The target was a response regulator receiver domain-containing protein from Bacillales, and the sequence used may represent only one domain of it. The binding site spanned two helices and neighboring loops, presenting a mix of aromatic, aliphatic and charged side chains.

Target sequence: MIVEDDRKIAGYLYDFIEKYGYDVLTVDNFENLMDSFRAFRPDLVLLDINLPSFDGFYWCRQIRLESICPVIFISARTGEMDQVMALENGGDDFITKPFHPDVVMAKIRSQVRRAYGEYAVAHQERILQEEGTA

The starting design was a helical minibinder of 90 residues: MSPSEILIAYLRRERRYLRRVSPSMRRFLNRVMRRRGGRPPSDDQARDLVILMRYLARRYGEAFAREYARQQYGMDDEDLDELFRLLREE

Structure prediction before any mutation:
């Protein structure tokens, strides 16, 4: 699940992550992200810190109240307070903007393997080969 | 215990005691969020904001909590003075 209010960045993430065989949702309702989370039931969330109304740290806390789903923060900001808040809110990893697709995919694979094991990664790739889409 | 586990445990515990923010706090948050062009927070969002501000002030000091609120919610010095005055009343 991709939570990013910049449509160009969200589309870029969608395109290369889907190409690697993942089923991808880009969130378009930032007022109630938890509806999308519960409906899509993601195995991983990419979560921008800068969002309308409430920040990504707020939404990470909402996710953590009901799930251990891996959360990777996306940030253009690297200030000392942002680093403290990333640690306090328990993101599993972070990606700084601008980012390289290979780094993003490496972090996604690492978090999926840690949370669900290597079988989960191999199983997802096998399904895509059989269906043509995720 | 990781920092995130501490914060989440604190949030769960404090939610049991703080179900709604005071009417004064509610009006304050509604005003600040409307001034930023956003919608008023829900009762749950307002409550969780108050809990977070108390947590940050306790763990990192009031100066850190003020700077977070300034950066994330666009609060000026007058807003921050009112916020922390209202937090003492909650």
């Amino acid at each position: 699940m991709i939570v990013e209010d910049d449509r160009k960045i969200a589309g870029y993430l969608y395109d290369f992550i889907e190409k690697y065989g993942y089923d991808v949702l880009t969130v378009d309702n930032f007022e109630n992200l938890m509806d999308s989370f519960r409906a899509f039931r993601p195995d991983l969330v990419l979560l921008d810190i800068n969002l309308p109304s409430f920040d990504g740290f707020y939404w990470c806390r909402q996710i953590r109240l009901e799930s251990i789903c891996p959360v990777i923060f996306i940030s253009a900001r690297t200030g000392e307070m942002d680093q403290v808040m990333a640690l306090e809110n328990g993101g599993d990893d972070f990606i700084t903007k601008p980012f390289h697709p290979d780094v993003v995919m490496a972090k996604i694979r690492s978090q999926v393997r840690r949370a669900y094991g290597e079988y989960a990664v191999a199983h997802q790739e096998r399904i895509l080969q059989e269906e043509g889409t995720a | 215990m990781s920092p995130s586990e501490i914060l989440i445990a604190y949030l769960r515990r404090e939610r049991r005691y703080l179900r709604r923010v005071s009417p004064s706090m509610r009006r304050f948050l509604n005003r600040v969020m409307r001034r930023r062009g956003g919608r008023p927070p829900s009762d749950d969002q307002a409550r969780d904001l108050v809990i977070l501000m108390r947590y940050l002030a306790r763990r990192y000091g009031e100066a850190f909590a003020r700077e977070y609120a300034r950066q994330q919610y666009g609060m000026d010095d007058e807003d921050l003075d009112e916020l922390f005055r209202l937090l003492r009343e909650e």

All structures and binding effects were computed rather than measured. Each candidate was derived from, and compared with, the parent sequence, meaning the best design up to that point. Substitutions always refer to the binder.

Predicted binding for the R39Q candidate seemed level with that of the parent sequence. Neither side chain at this loop position held a steady contact with the target, although a hydrogen bond from binder Q71 to target D82 disappeared. The substitution was not kept.

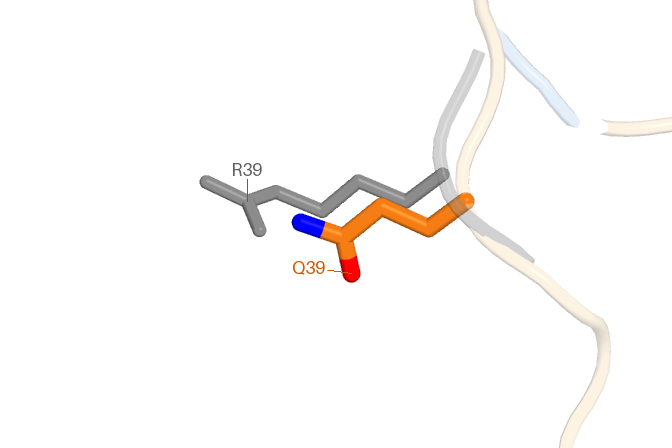
R39Q, with no target residue near enough to draw; close-ups show the old side chain in gray, the new one in orange and target residues in blue. In every panel, a dashed line is a polar contact in that particular model; the text counts only contacts that most of the models share.

R59H, in helix 3, was judged neutral for predicted binding and was set aside. Arginine had formed a salt bridge with target E88, whereas the shorter, largely uncharged histidine made no stable contact. That bridge therefore appeared dispensable.

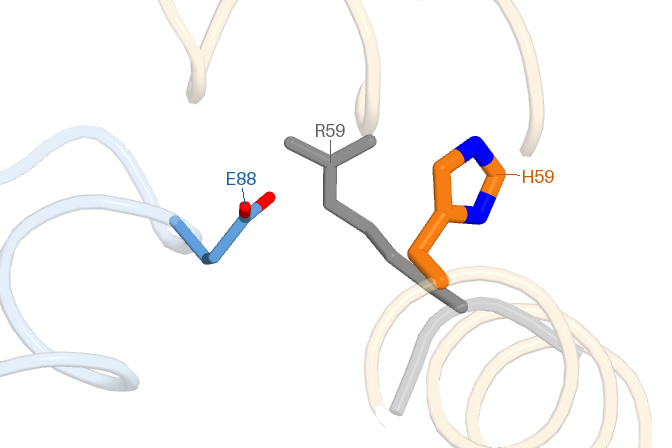
R59H beside target E88.

For D48A, also in helix 3, the computed verdict was strongly destabilizing. Aspartate had hydrogen-bonded to target Q62, which alanine cannot do through its side chain, and the candidate could not be placed reliably. Losing this polar anchor may have been responsible.

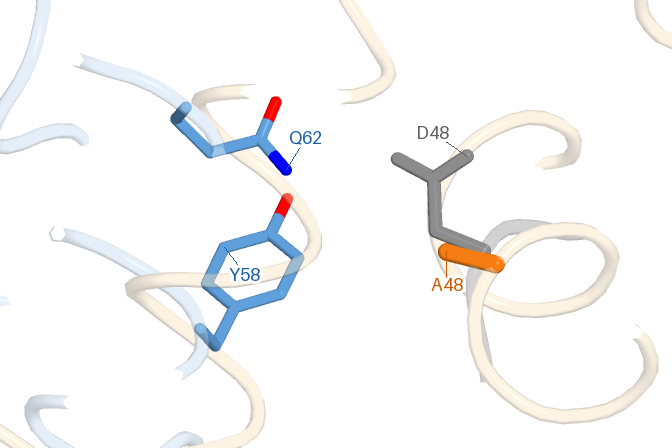
D48A, overlaid on the earlier design's pose, with target Y58 and Q62.

Edited by R59K, the binder was expected to bind more strongly. Lysine preserved the salt bridge to target E88 and also packed against that residue. Since histidine had lost the bridge at no evident cost, the gain plausibly came from closer fit rather than charge alone. This candidate became the parent sequence.

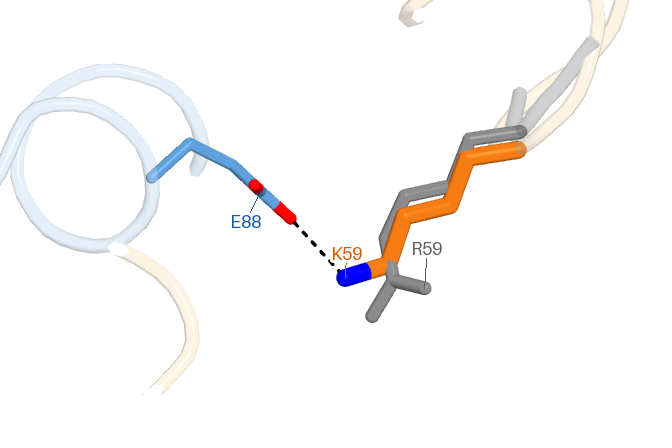
R59K beside target E88.

Q45N greatly loosened the modelled grip on the target. Glutamine in helix 3 had rested against target F54 and Y58, and with asparagine no dependable binding pose emerged. The amide was retained, so the missing methylene probably cost the reach needed to cover these rings.

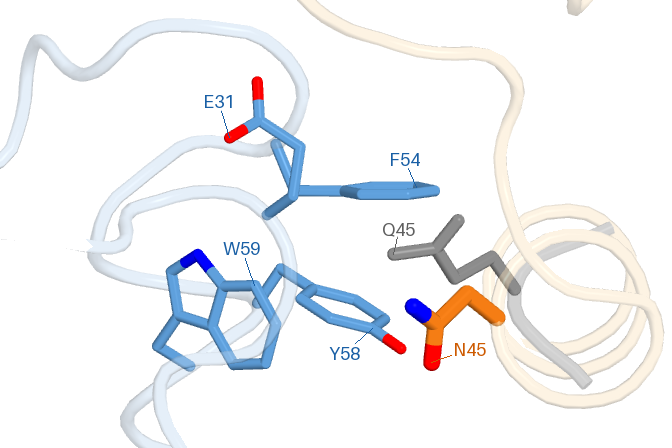
Q45N with target E31, F54, Y58 and W59.

Predicted binding for Y73P appeared far weaker than for the parent sequence. Tyrosine in helix 4 had packed against target F54, while the proline candidate had no well-defined placement. Proline removes both the aromatic ring and the backbone amide hydrogen, so lost packing and helix distortion were both plausible causes.

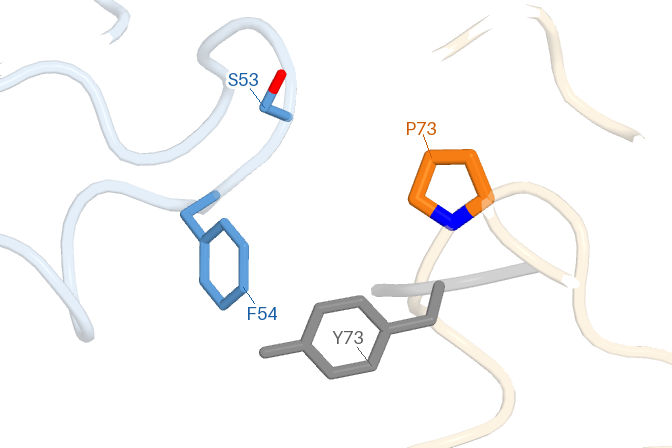
Y73P, overlaid on the earlier design's pose, with target S53 and F54.

F64Y, in helix 4, counted as a loss for computed binding. Phenylalanine had sat against target M81, V84 and M85, and the pose became uncertain with tyrosine. This nonpolar patch probably accommodated the added hydroxyl poorly.

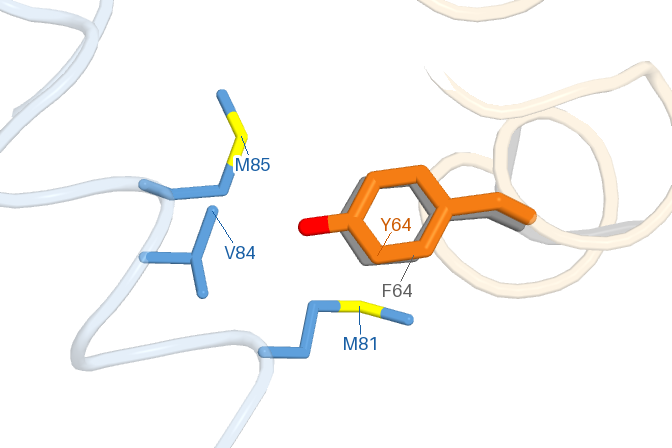
F64Y with target M81, V84 and M85.

For P3L, L11Y and R15F together, all in helix 1, the predicted effect was neutral. Binder L3 only grazed target L87 and E88, where proline had packed. Binder Y11 kept leucine's contact with target L65, added packing on R61 and hydrogen-bonded to Q62, while binder F15 exchanged arginine's bond to Q62 for packing on L65. With further contacts gained and lost elsewhere, the changes may have offset one another, and none was kept.

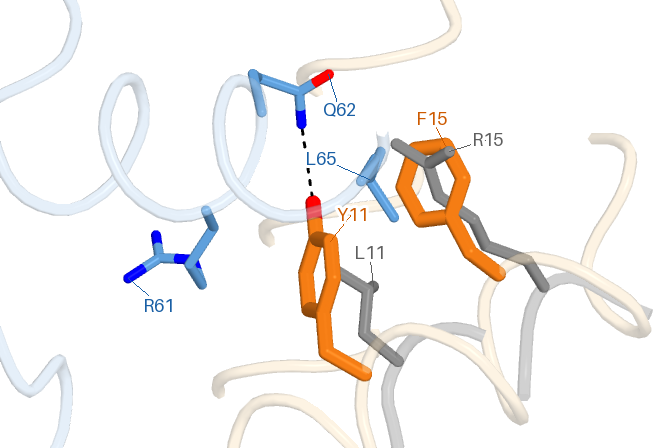
L11Y and R15F with target R61, Q62 and L65.

With L7V in helix 1, the binder was expected to bind less strongly. Leucine had packed on target R61, whereas valine packed on target E88 instead. Its shorter reach, or the lower helix propensity of a β-branched residue, could account for the decline.

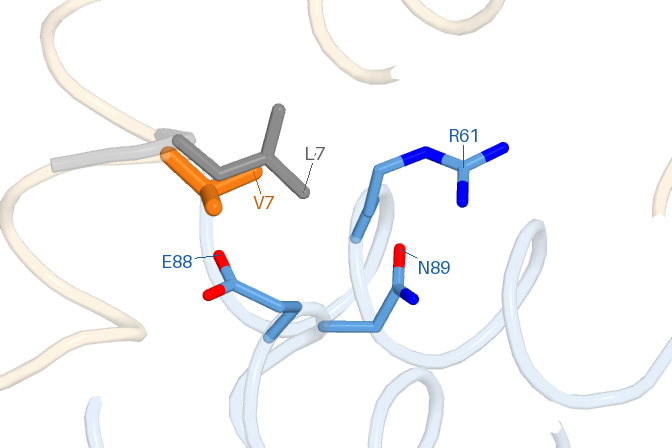
L7V with target R61, E88 and N89.

Q72N, in helix 4, tightened the modelled grip substantially. Glutamine had only packed on target D55; asparagine retained that contact and hydrogen-bonded to both D55 and R77 of the target. Binder R36 and Y73 gained bonds to the backbone of target L51 and D55, respectively, and binder Y68 gained packing on target F57, although binder S4 stopped packing on target G90. The shorter amide seemed to let this region seat more closely, and the candidate became the parent sequence.

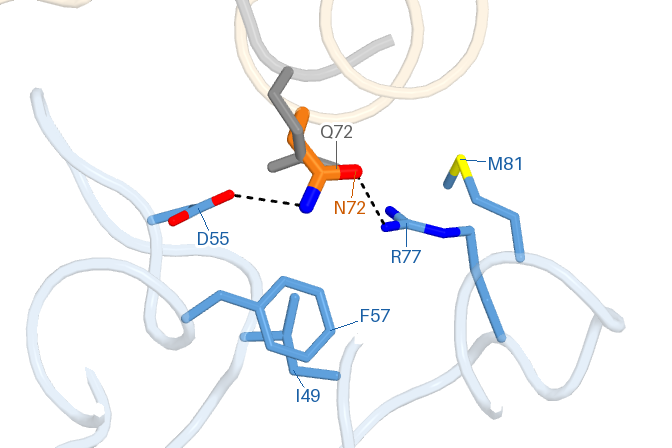
Q72N with target I49, D55, F57, R77 and M81.

Computed binding for Y73F seemed much weaker than for the new parent sequence. Tyrosine had packed on target F54 and D55 and hydrogen-bonded to both the backbone and side chain of D55. Phenylalanine yielded no reliable pose despite keeping the ring, suggesting that the hydroxyl was important here.

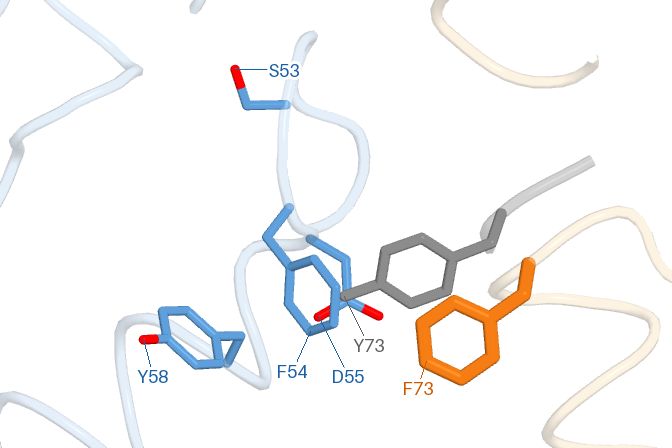
Y73F with target S53, F54, D55 and Y58.

S4N, in helix 1, was rated neutral for predicted binding and was not adopted. Serine had only brushed target residues L87 to G90, and asparagine formed no persistent contact, consistent with a peripheral position in this background.

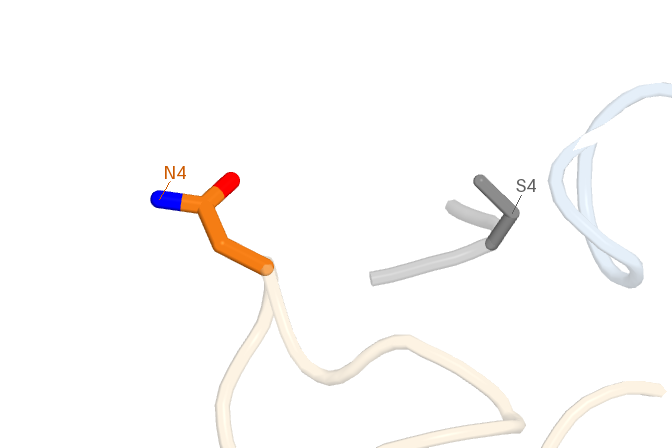
S4N, with the old binder overlaid on the new pose and no target residue near enough to draw.

For Y68R, in helix 4, the computed verdict was severely destabilizing. Tyrosine had hydrogen-bonded to target D55 while packing on F57, M81 and M85, and the arginine candidate could not be positioned with confidence. Arginine can pair with aspartate, but its flexible, charged side chain was probably a poor replacement for a ring on this nonpolar surface.

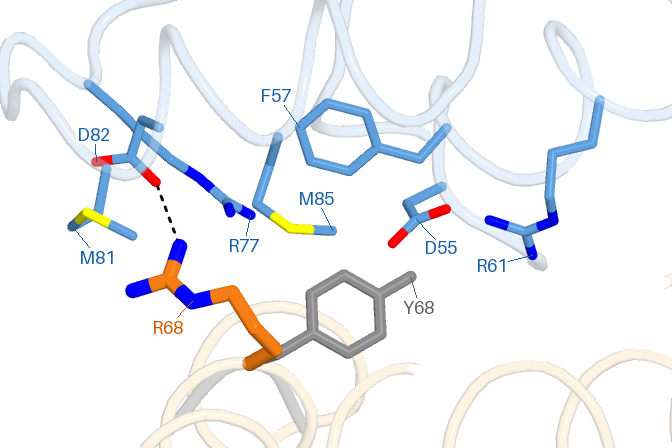
Y68R with target D55, F57, R61, R77, M81, D82 and M85.

Carrying G38A, R39Q and E78D, the binder was expected to bind about as strongly as before. In the loop, binder A38 packed on target S53, which glycine had scarcely touched, and binder Q39 maintained the packing that arginine now made on target E31. Position 78, in helix 5, had no steady contact with either acid. The set was not retained.

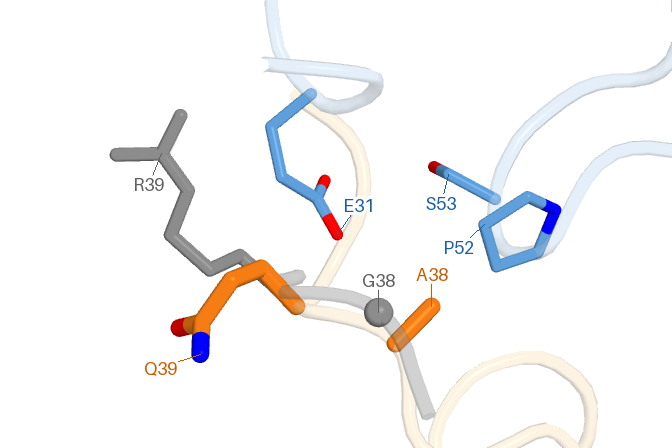
G38A and R39Q with target E31, P52 and S53.

R36Q, Q45E and Y55F together sharply loosened the modelled grip, leaving no trustworthy pose. Binder R36, in helix 2, had hydrogen-bonded to the backbone of target L51 and S53. In helix 3, Q45 had packed on target F54 and Y58, and Y55 had packed on and hydrogen-bonded to target E88. The candidate shortened one donor, introduced a charge beside aromatic rings and removed a hydroxyl, but these effects could not be separated.

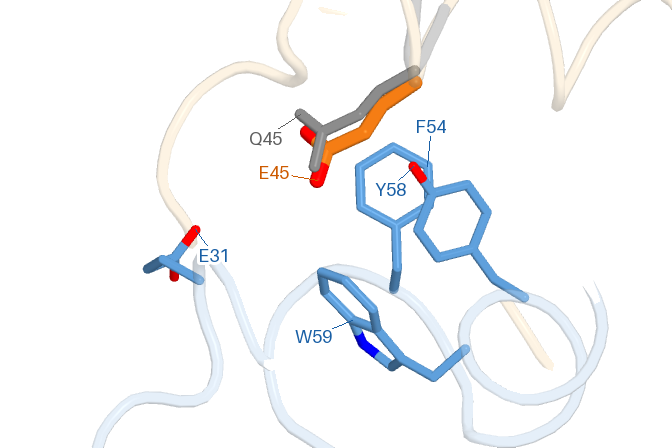
Q45E, overlaid on the earlier design's pose, with target E31, F54, Y58 and W59.

Predicted binding for F64H appeared weaker than for the parent sequence. Of target M81, V84 and M85, histidine contacted only M81, and neighboring binder residues Y60 and E67 also lost packing. As with tyrosine, a more polar ring seemed ill suited to this patch.

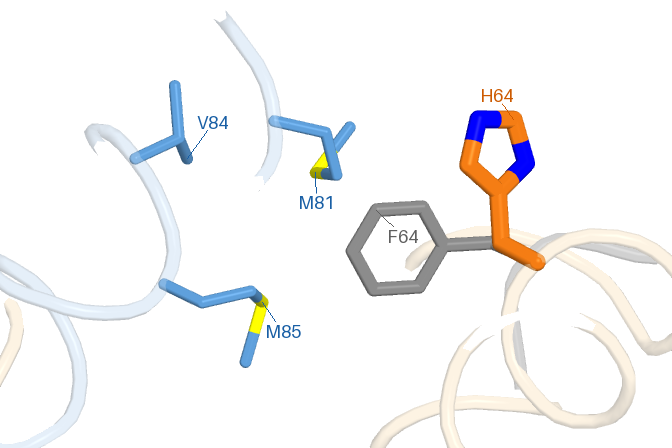
F64H with target M81, V84 and M85.

The combination of S4N, I8M and R39Q was judged a gain for predicted binding and was adopted. Binder N4 now hydrogen-bonded to the backbone of target E88 and N89 and packed on N89 and G90. Binder M8 packed on target R61, R64 and L65, as isoleucine had, while Q39 weakened the contact with target E31. S4N and R39Q had each been neutral alone, the latter in an earlier background. Flexible methionine may have helped helix 1 settle, but I8M was never isolated, so the credit belonged to the combination.

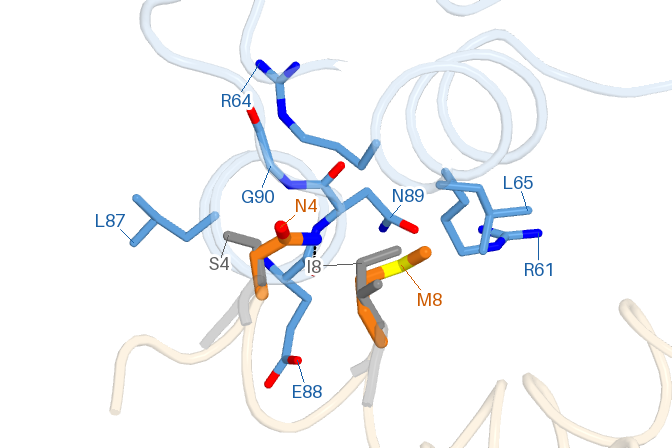
S4N and I8M with target R61, R64, L65, L87, E88, N89 and G90.

This candidate was the best overall, carrying S4N, I8M, R39Q, R59K and Q72N. It had a confidently modelled interface and was predicted to bind far better than the starting design.

Final sequence: MSPNEILMAYLRRERRYLRRVSPSMRRFLNRVMRRRGGQPPSDDQARDLVILMRYLARKYGEAFAREYARQNYGMDDEDLDELFRLLREE

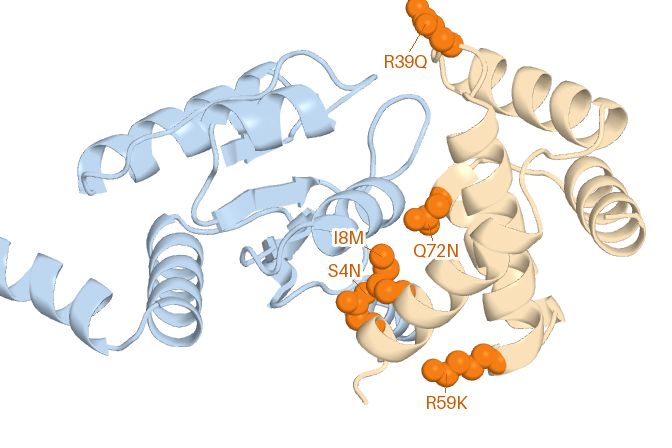
The final complex, with the target in pale blue, the binder in pale orange and side chains that differ from the start as orange spheres.

Overall, the predictions favored a binder that surrounded target D55 with hydrogen-bonding partners: a short amide at binder position 72 and tyrosines at 68 and 73, whose rings also covered nearby hydrophobic residues. Target M81, V84 and M85 favored nonpolar phenylalanine at binder position 64, while target F54 and Y58 favored the reach of glutamine at 45. Target E88 was best served by lysine at binder position 59, alongside the tyrosines at 55 and 60. In helix 1, leucine was preferred to valine at 7, and N4 with M8 was favored as part of a combination. Binder D48 appeared worth preserving, although its bond to target Q62 was not evident in the final model, whereas loop position 39 was tolerant. The predictions argued against polar rings at 64, arginine at 68, proline or phenylalanine at 73, and shortened side chains at 7, 45 and 48.